Side chain changes in a minibinder against a secreted Streptomycetaceae protein

Target sequence, possibly a single domain of the protein: MSAAVAGLATLAGVSVAAADDPPTTPPASAPPVAVEDYGYPQADRILTEKGIKLKKGDGHILLVDCDQTAQQIRVQTVKDDSVGRQGTYCFEALAKTGRLTLELPRVFAVEAADHPVSADLTANGETTTVNVPQGGFESVGEGTVGGARSVLVELRVTG

Starting binder, 65 residues: DEEQKELKKKYKKTMKRKLKEVLKYMPDIFPKKERKKLTLSFKKINGEVYLVIMKADGAKLGVKL

Predicted structure:
Amino acid sequence: MSAAVAGLATLAGVSVAAADDPPTTPPASAPPVAVEDYGYPQADRILTEKGIKLKKGDGHILLVDCDQTAQQIRVQTVKDDSVGRQGTYCFEALAKTGRLTLELPRVFAVEAADHPVSADLTANGETTTVNVPQGGFESVGEGTVGGARSVLVELRVTG
Amino acid sequence: DEEQKELKKKYKKTMKRKLKEVLKYMPDIFPKKERKKLTLSFKKINGEVYLVIMKADGAKLGVKL
């Protein structure tokens, strides 16, 4: 009995012939394809304090304080203090691709920074997609002549 | 600064027309009492020139000229 265990322990030393075994530890920064959407951290607090409902995302698009000197996605709304809605919301892209689902009413403009952006807006039960090229600036929803009041429901960084 | 002056000169008539249209059709974005505080500038994006209309709180609308 003990010899078999000792022999296996010795053969465990042969497992040091892990020569040619690749490292089993994945890189700390990968797995981009395995990243699943999850609830946006502190979303309830952000809704209470900033008037924006953040839902789910892949972690690549973060709500940040607006900074005119930074590369930020900028989303313009009709400000409404009675419901806590700010006039401008800014986001940082952490990767060339990313997505964030949200609810932000009365959006009238979207500005991209160092990456192109797609925005999904819902009005009258219909969702439309607006593509904003890198460095681009697009009027949307009620920011267009004859445009309907729209709710921003998804942001994506697309390249 | 010099680019802004040149664009203002080149697009003066179009800018005035587009601004008038925006103010007429978007009163919730640009309430009458806030119009004195609007700042206008120009931005080039991929060869296209935009009028940028900035509100006092920093919110912006871009209009292609």

The site combines target strands, carrying R74, Q76, F108, E111, F137 and S139, with loops that include R106, E142 to V145, and R149. The binder's first helix and the following loop rest around target G143 to V145, while its first and third strands reach F137, F108 and S139. All structures and outcomes here are computed predictions, and none has been measured. Each variant is made from the best design so far, the incumbent, and compared with it.

The interaction made by the E21L and Y50H variant is predicted to lose strength against the incumbent. Binder E21, in the first helix, originally leans on target V145, and Y50, in the second strand, grazes F137 and E138. The binder now docks differently, with L21 against target L94 and H50 just brushing target D58. Neither mutation can be blamed separately.

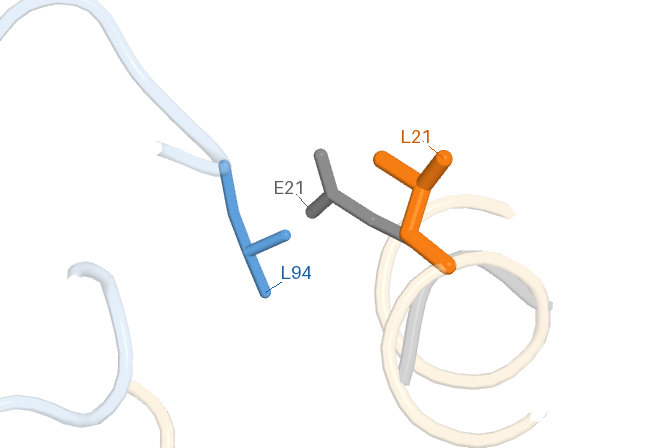
E21L near target L94, with the old binder laid onto the new pose, the old side chain gray, the new one orange and target residues blue. Each close-up shows one of several predicted models, with close polar atoms joined by dashes; only those that persist from model to model count as bonds in the text.

With A59L, the binder likely ranks far below the incumbent in affinity. A59 sits in the third strand, lightly touching target Q76, G87, T88 and F108. With leucine there, the model cannot place the binder reliably. My inference is that this spot has room for a methyl group but little more.

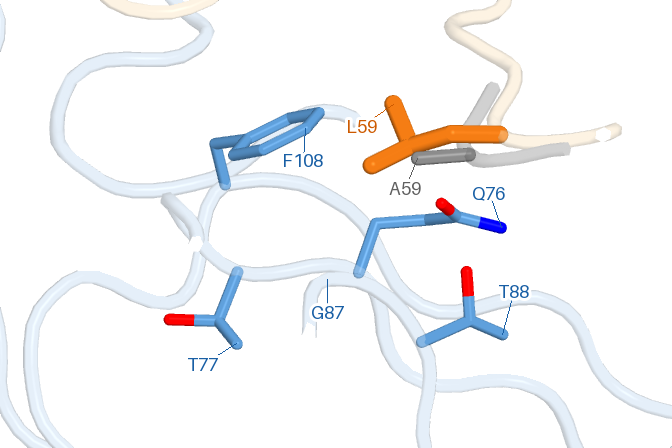
A59L with target Q76, T77, G87, T88 and F108.

If D28W is introduced, binding is expected to weaken sharply. The binder's loop aspartate forms salt bridges with target R106 and R149, although it also lies near the like-charged E142. The tryptophan variant has no dependable docking position. Replacing a small anion beside arginines with a bulky neutral ring could cost both charge pairing and fit.

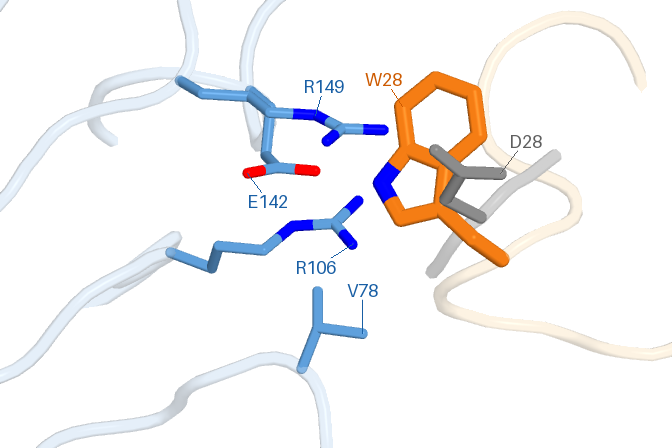
D28W with target V78, R106, E142 and R149.

The model says D57T weakens the interface. Neither the aspartate nor the threonine in this binder loop makes lasting contact with the target, yet the pose shifts. The contacts do not explain the loss, though a change in the loop's preferred shape is possible.

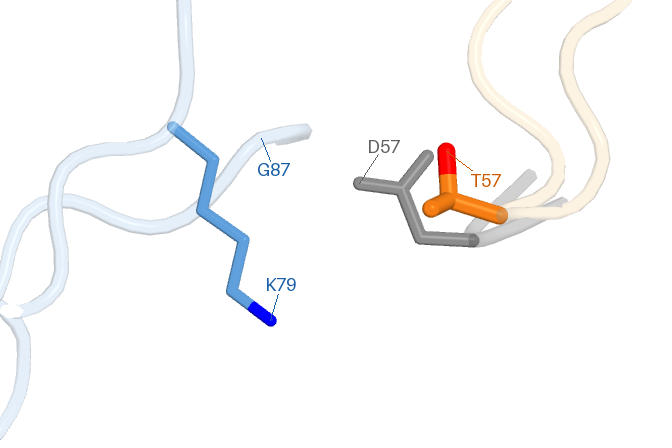
D57T with target K79 and G87.

Changing D28E and G62V together gives a looser predicted hold. Beforehand, binder D28 pairs with target R106 and R149, and G62 in the third strand makes a backbone hydrogen bond to S139. Afterwards, the binder's placement is uncertain. Glutamate keeps the charge but reaches farther, while valine adds branching beside a bonded backbone, and either could be responsible.

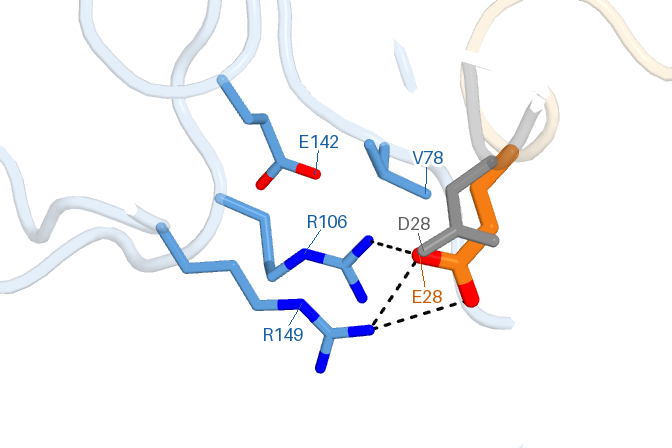
D28E with target V78, R106, E142 and R149.

The interaction made by the E21K and L61F variant is computed to be much weaker than the incumbent's. The first mutation reverses the charge of a helix residue beside target V145. The second enlarges a third-strand leucine nestled against target F108, S139 and G143. No reliable complex emerges, so crowding by the ring is plausible but cannot be separated from the charge reversal.

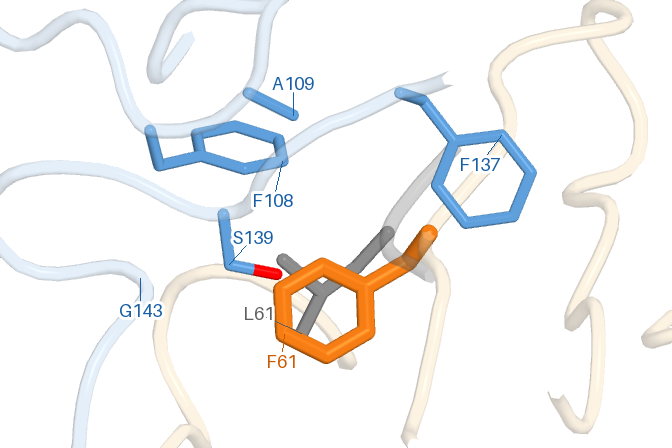
L61F with target F108, A109, F137, S139 and G143.

With N46F, the binder likely ranks below the incumbent. This binder loop asparagine only skims target P133, whereas phenylalanine settles against it. Aromatic rings often pair well with proline, so the added contact does not account for the result. Perhaps the loop is better served by asparagine's polarity or backbone preferences.

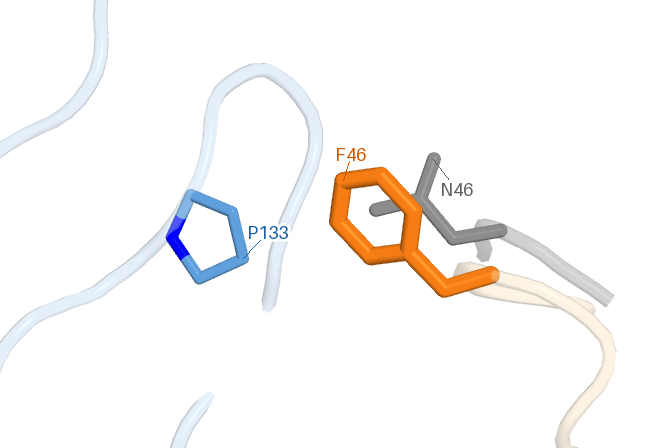
N46F with target P133.

If K60Y and G62P are introduced, binding is predicted to improve greatly, and this variant becomes the incumbent. Binder K60, in the third strand, had a salt bridge with target E111 but sat close to the positive R74. Y60 removes that repulsion, hydrogen bonds to E111 and Q76, lies against Q76, and also bonds to it through the backbone. P62 keeps the backbone hydrogen bond to target S139 and adds contact with F137.

Elsewhere, binder A59 closes onto target G87, while D28 loses its bridge to R106 and L61 its contact with S139. Tyrosine seems suited to a spot between opposite charges, and proline may stiffen the strand, but this comparison cannot divide the credit.

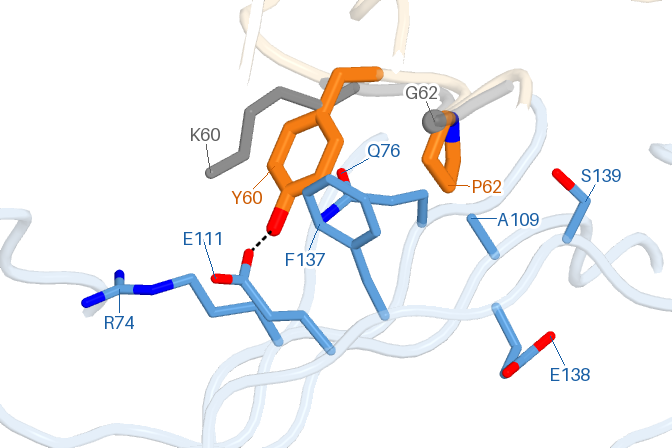
K60Y and G62P with target R74, Q76, A109, E111, F137, E138 and S139.

The model says L61V greatly weakens the interface. The binder's leucine spans target F108 and G143, but the shorter valine reaches only F108. Binder Y60 also loses its backbone bond to target Q76, and A59 leaves G87. A restored bridge from D28 to target R106 and contact between P62 and S139 do not compensate. Leucine's reach may help seat the whole strand.

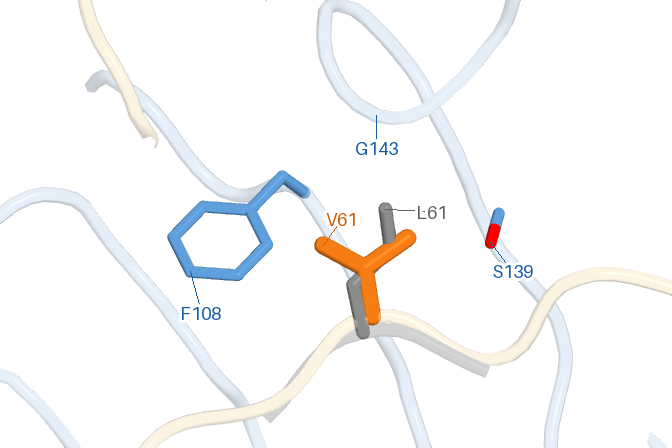
L61V with target F108, S139 and G143.

Changing D57K makes the predicted hold much looser. In the current incumbent, binder D57 rests against target K79, while lysine finds no stable partner. Binder A59 again loses target G87, although D28 regains R106. Putting a positive charge near K79 probably pushes this loop away.

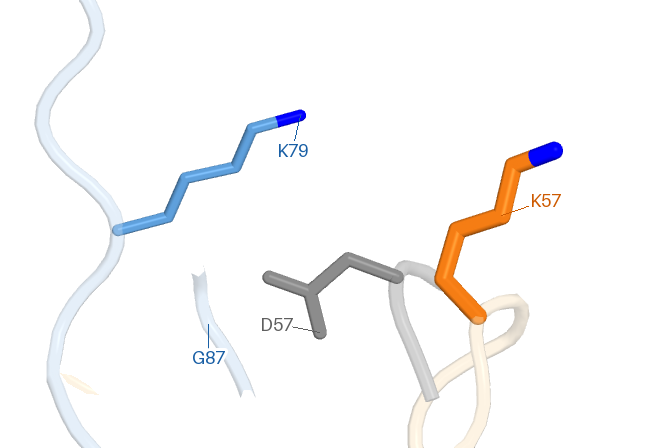
D57K with target K79 and G87.

The interaction made by the L61T variant is predicted to lose a great deal of strength. Threonine keeps target F108 and hydrogen bonds to S139 but, like valine, falls short of G143. Around target F137, binder Y60 gains contact while K43 and Y50 lose it. The new hydrogen bond appears a poor exchange for leucine's nonpolar bulk.

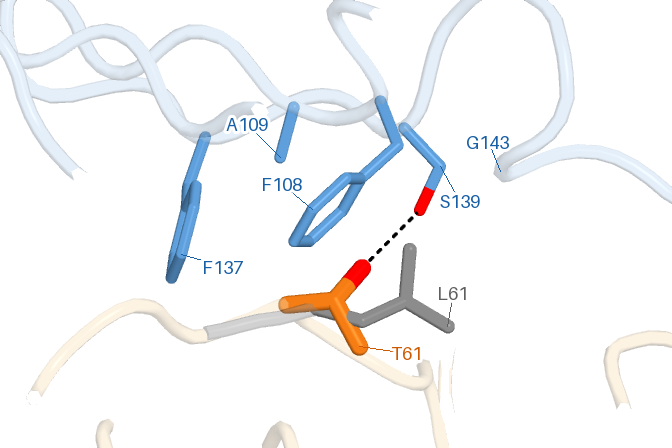
L61T with target F108, A109, F137, S139 and G143.

With E21R and I29E, the binder likely ranks far below the incumbent. Binder E21 had touched target V145, and I29, in the loop after the helix, had lain against F108 and E142. The model finds no convincing arrangement for the variant. An acid between an aromatic ring and another acid looks unfavorable, though the arginine could also contribute.

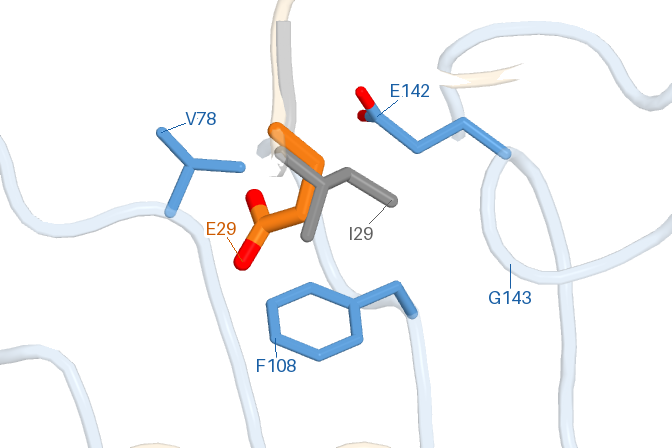
I29E with target V78, F108, E142 and G143.

If L61H is introduced, binding is expected to weaken considerably. Histidine retains contact with target F108 and G143 and adds a hydrogen bond to the G143 backbone, while binder Y60 gains F137. The contacts alone do not explain this. Taken with valine and threonine, it suggests that reach is insufficient and that leucine's shape and nonpolar character matter too.

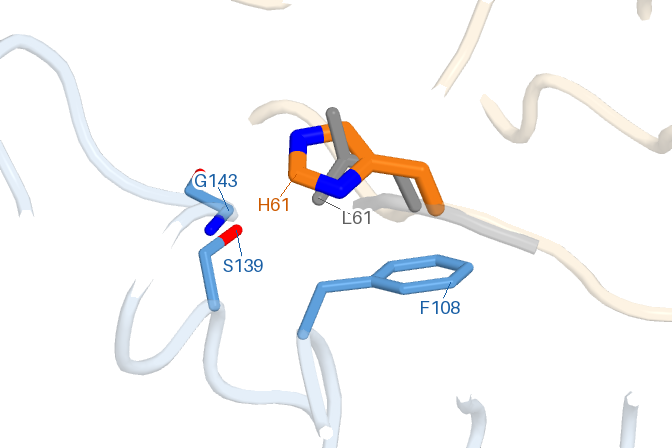
L61H with target F108, S139 and G143.

The model says P62M leaves the interface about as strong as before, so the incumbent stays. Methionine keeps contact with target F137 but loses the backbone bond to S139. Binder Y60 and L61 gain contact with F137 as K43 and I45 lose it, and M26 leaves target V145. Proline's ring is apparently not essential when another nonpolar side chain covers F137.

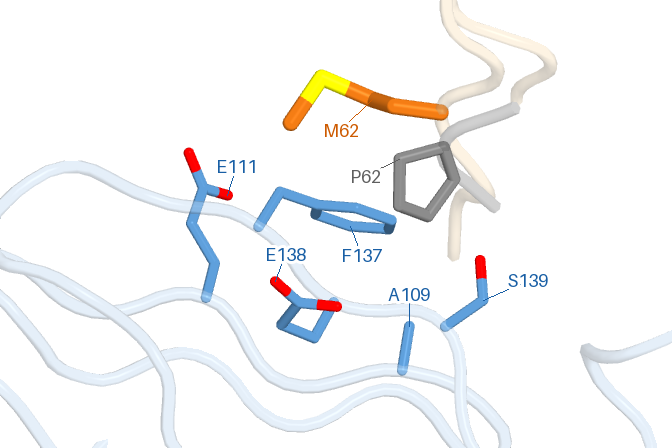
P62M with target A109, E111, F137, E138 and S139.

Changing D57T, this time with Y60 and P62 present, gives a looser predicted hold. The binder's aspartate contact with target K79 disappears, and threonine makes no lasting replacement. As with lysine, binder A59 loses target G87 and D28 regains R106. The results at 57 suggest that aspartate helps position this loop, perhaps aided by attraction to K79.

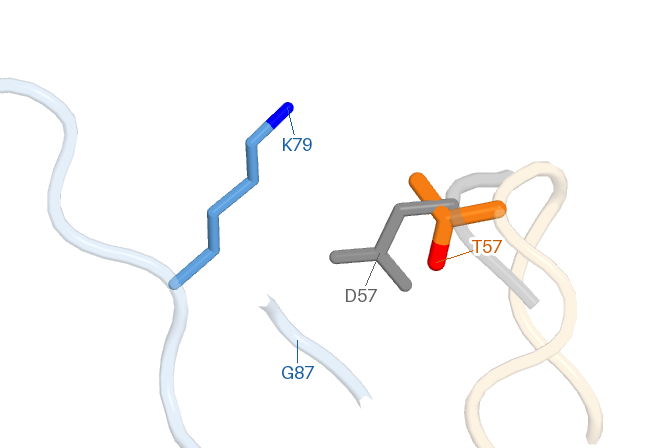
D57T with target K79 and G87.

The interaction made by the I45K variant is predicted to gain strength, making it the new incumbent. Binder I45, in the first strand, lies against target G136 and F137. Lysine preserves that contact and adds a salt bridge with E111 and a hydrogen bond to the G135 backbone, while binder K43 gives up its own bridge to E111. Lysine's carbon chain seems to do isoleucine's job, leaving its charged tip free to reach polar partners.

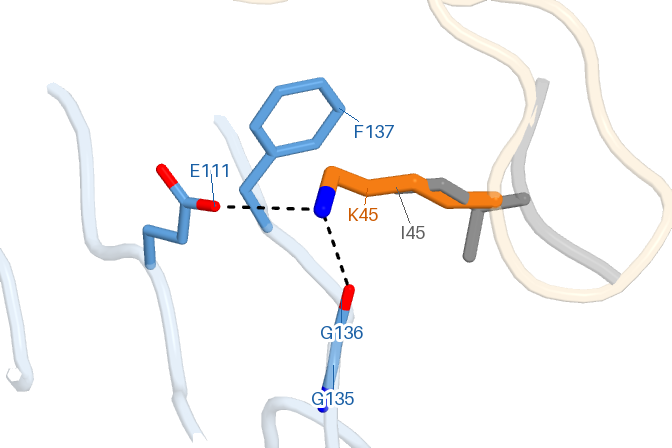
I45K with target E111, G135, G136 and F137.

With Y60H, the binder likely ranks far below the incumbent. Histidine keeps tyrosine's hydrogen bonds to target Q76 and its contact with Q76 and F137, but loses the bond to E111. Binder K43 resumes pairing with E111, while Y50 and V52 lose F137. The shorter ring probably cannot span the distance that tyrosine and its hydroxyl cover.

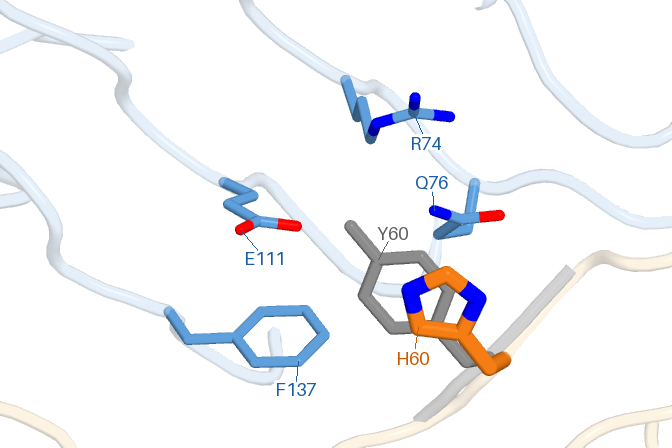
Y60H with target R74, Q76, E111 and F137.

If Y60L is introduced, binding is predicted to weaken greatly. Leucine retains the backbone bond to target Q76 and contact with F137, but loses the side chain's interactions with Q76 and E111. Binder K45 drops its E111 bridge and moves from G136 toward G135, while K43 trades F137 for E111. Nonpolar bulk alone seems inadequate, and both replacements point to tyrosine's combination of ring and hydroxyl.

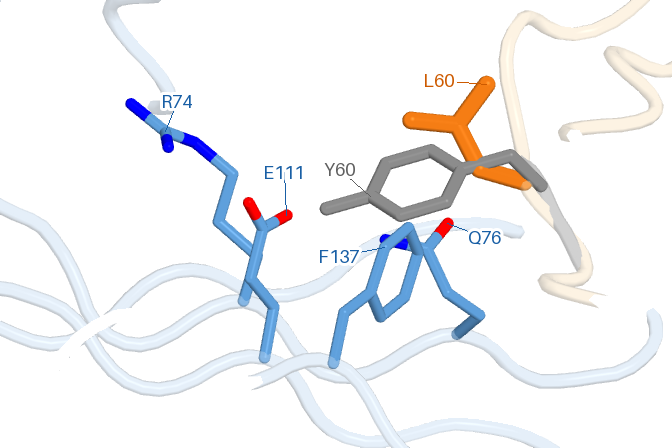
Y60L with target R74, Q76, E111 and F137.

The best design overall carries I45K, K60Y and G62P. Its predicted binding is far better than the starting binder's, and its interface is modelled with confidence.

Final sequence: DEEQKELKKKYKKTMKRKLKEVLKYMPDIFPKKERKKLTLSFKKKNGEVYLVIMKADGAYLPVKL

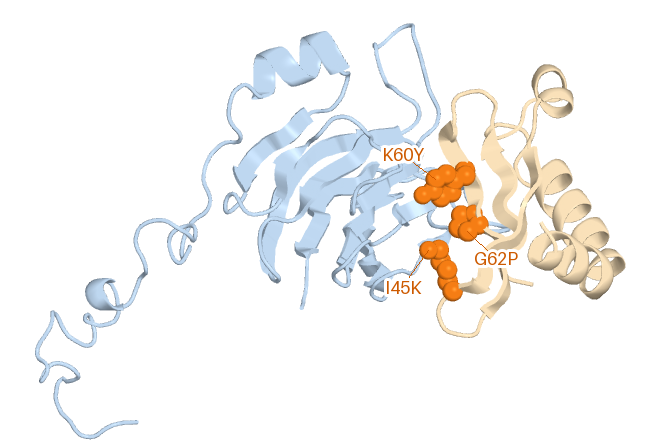
The whole final complex, with the target pale blue, the binder pale orange and side chains that differ from the start shown as orange spheres.

The predictions favor a binder whose third strand fits closely between target Q76, F108 and F137. That means a small alanine at 59 near G87, tyrosine at 60 bonding to Q76 and E111, and leucine at 61 against F108 and G143. Position 62 accepts proline or methionine against F137, a ring also surrounded by binder K43, K45, Y50 and V52. At 45, lysine is preferred to isoleucine, offering both nonpolar contact and a charge for target E111.

Around that core, the models favor keeping binder D28 near target R149, D57 near K79, and N46, which in the final complex bonds to the Q134 backbone. Binder E21, Y25, M26 and I29 cover the target's E142 to V145 loop, although the changes at 21 and 29 were only tested in pairs. They disfavor bulky replacements at 28, 46 and 59, threonine or lysine at 57, histidine or leucine at 60, and shorter or polar residues at 61, even when those add a hydrogen bond.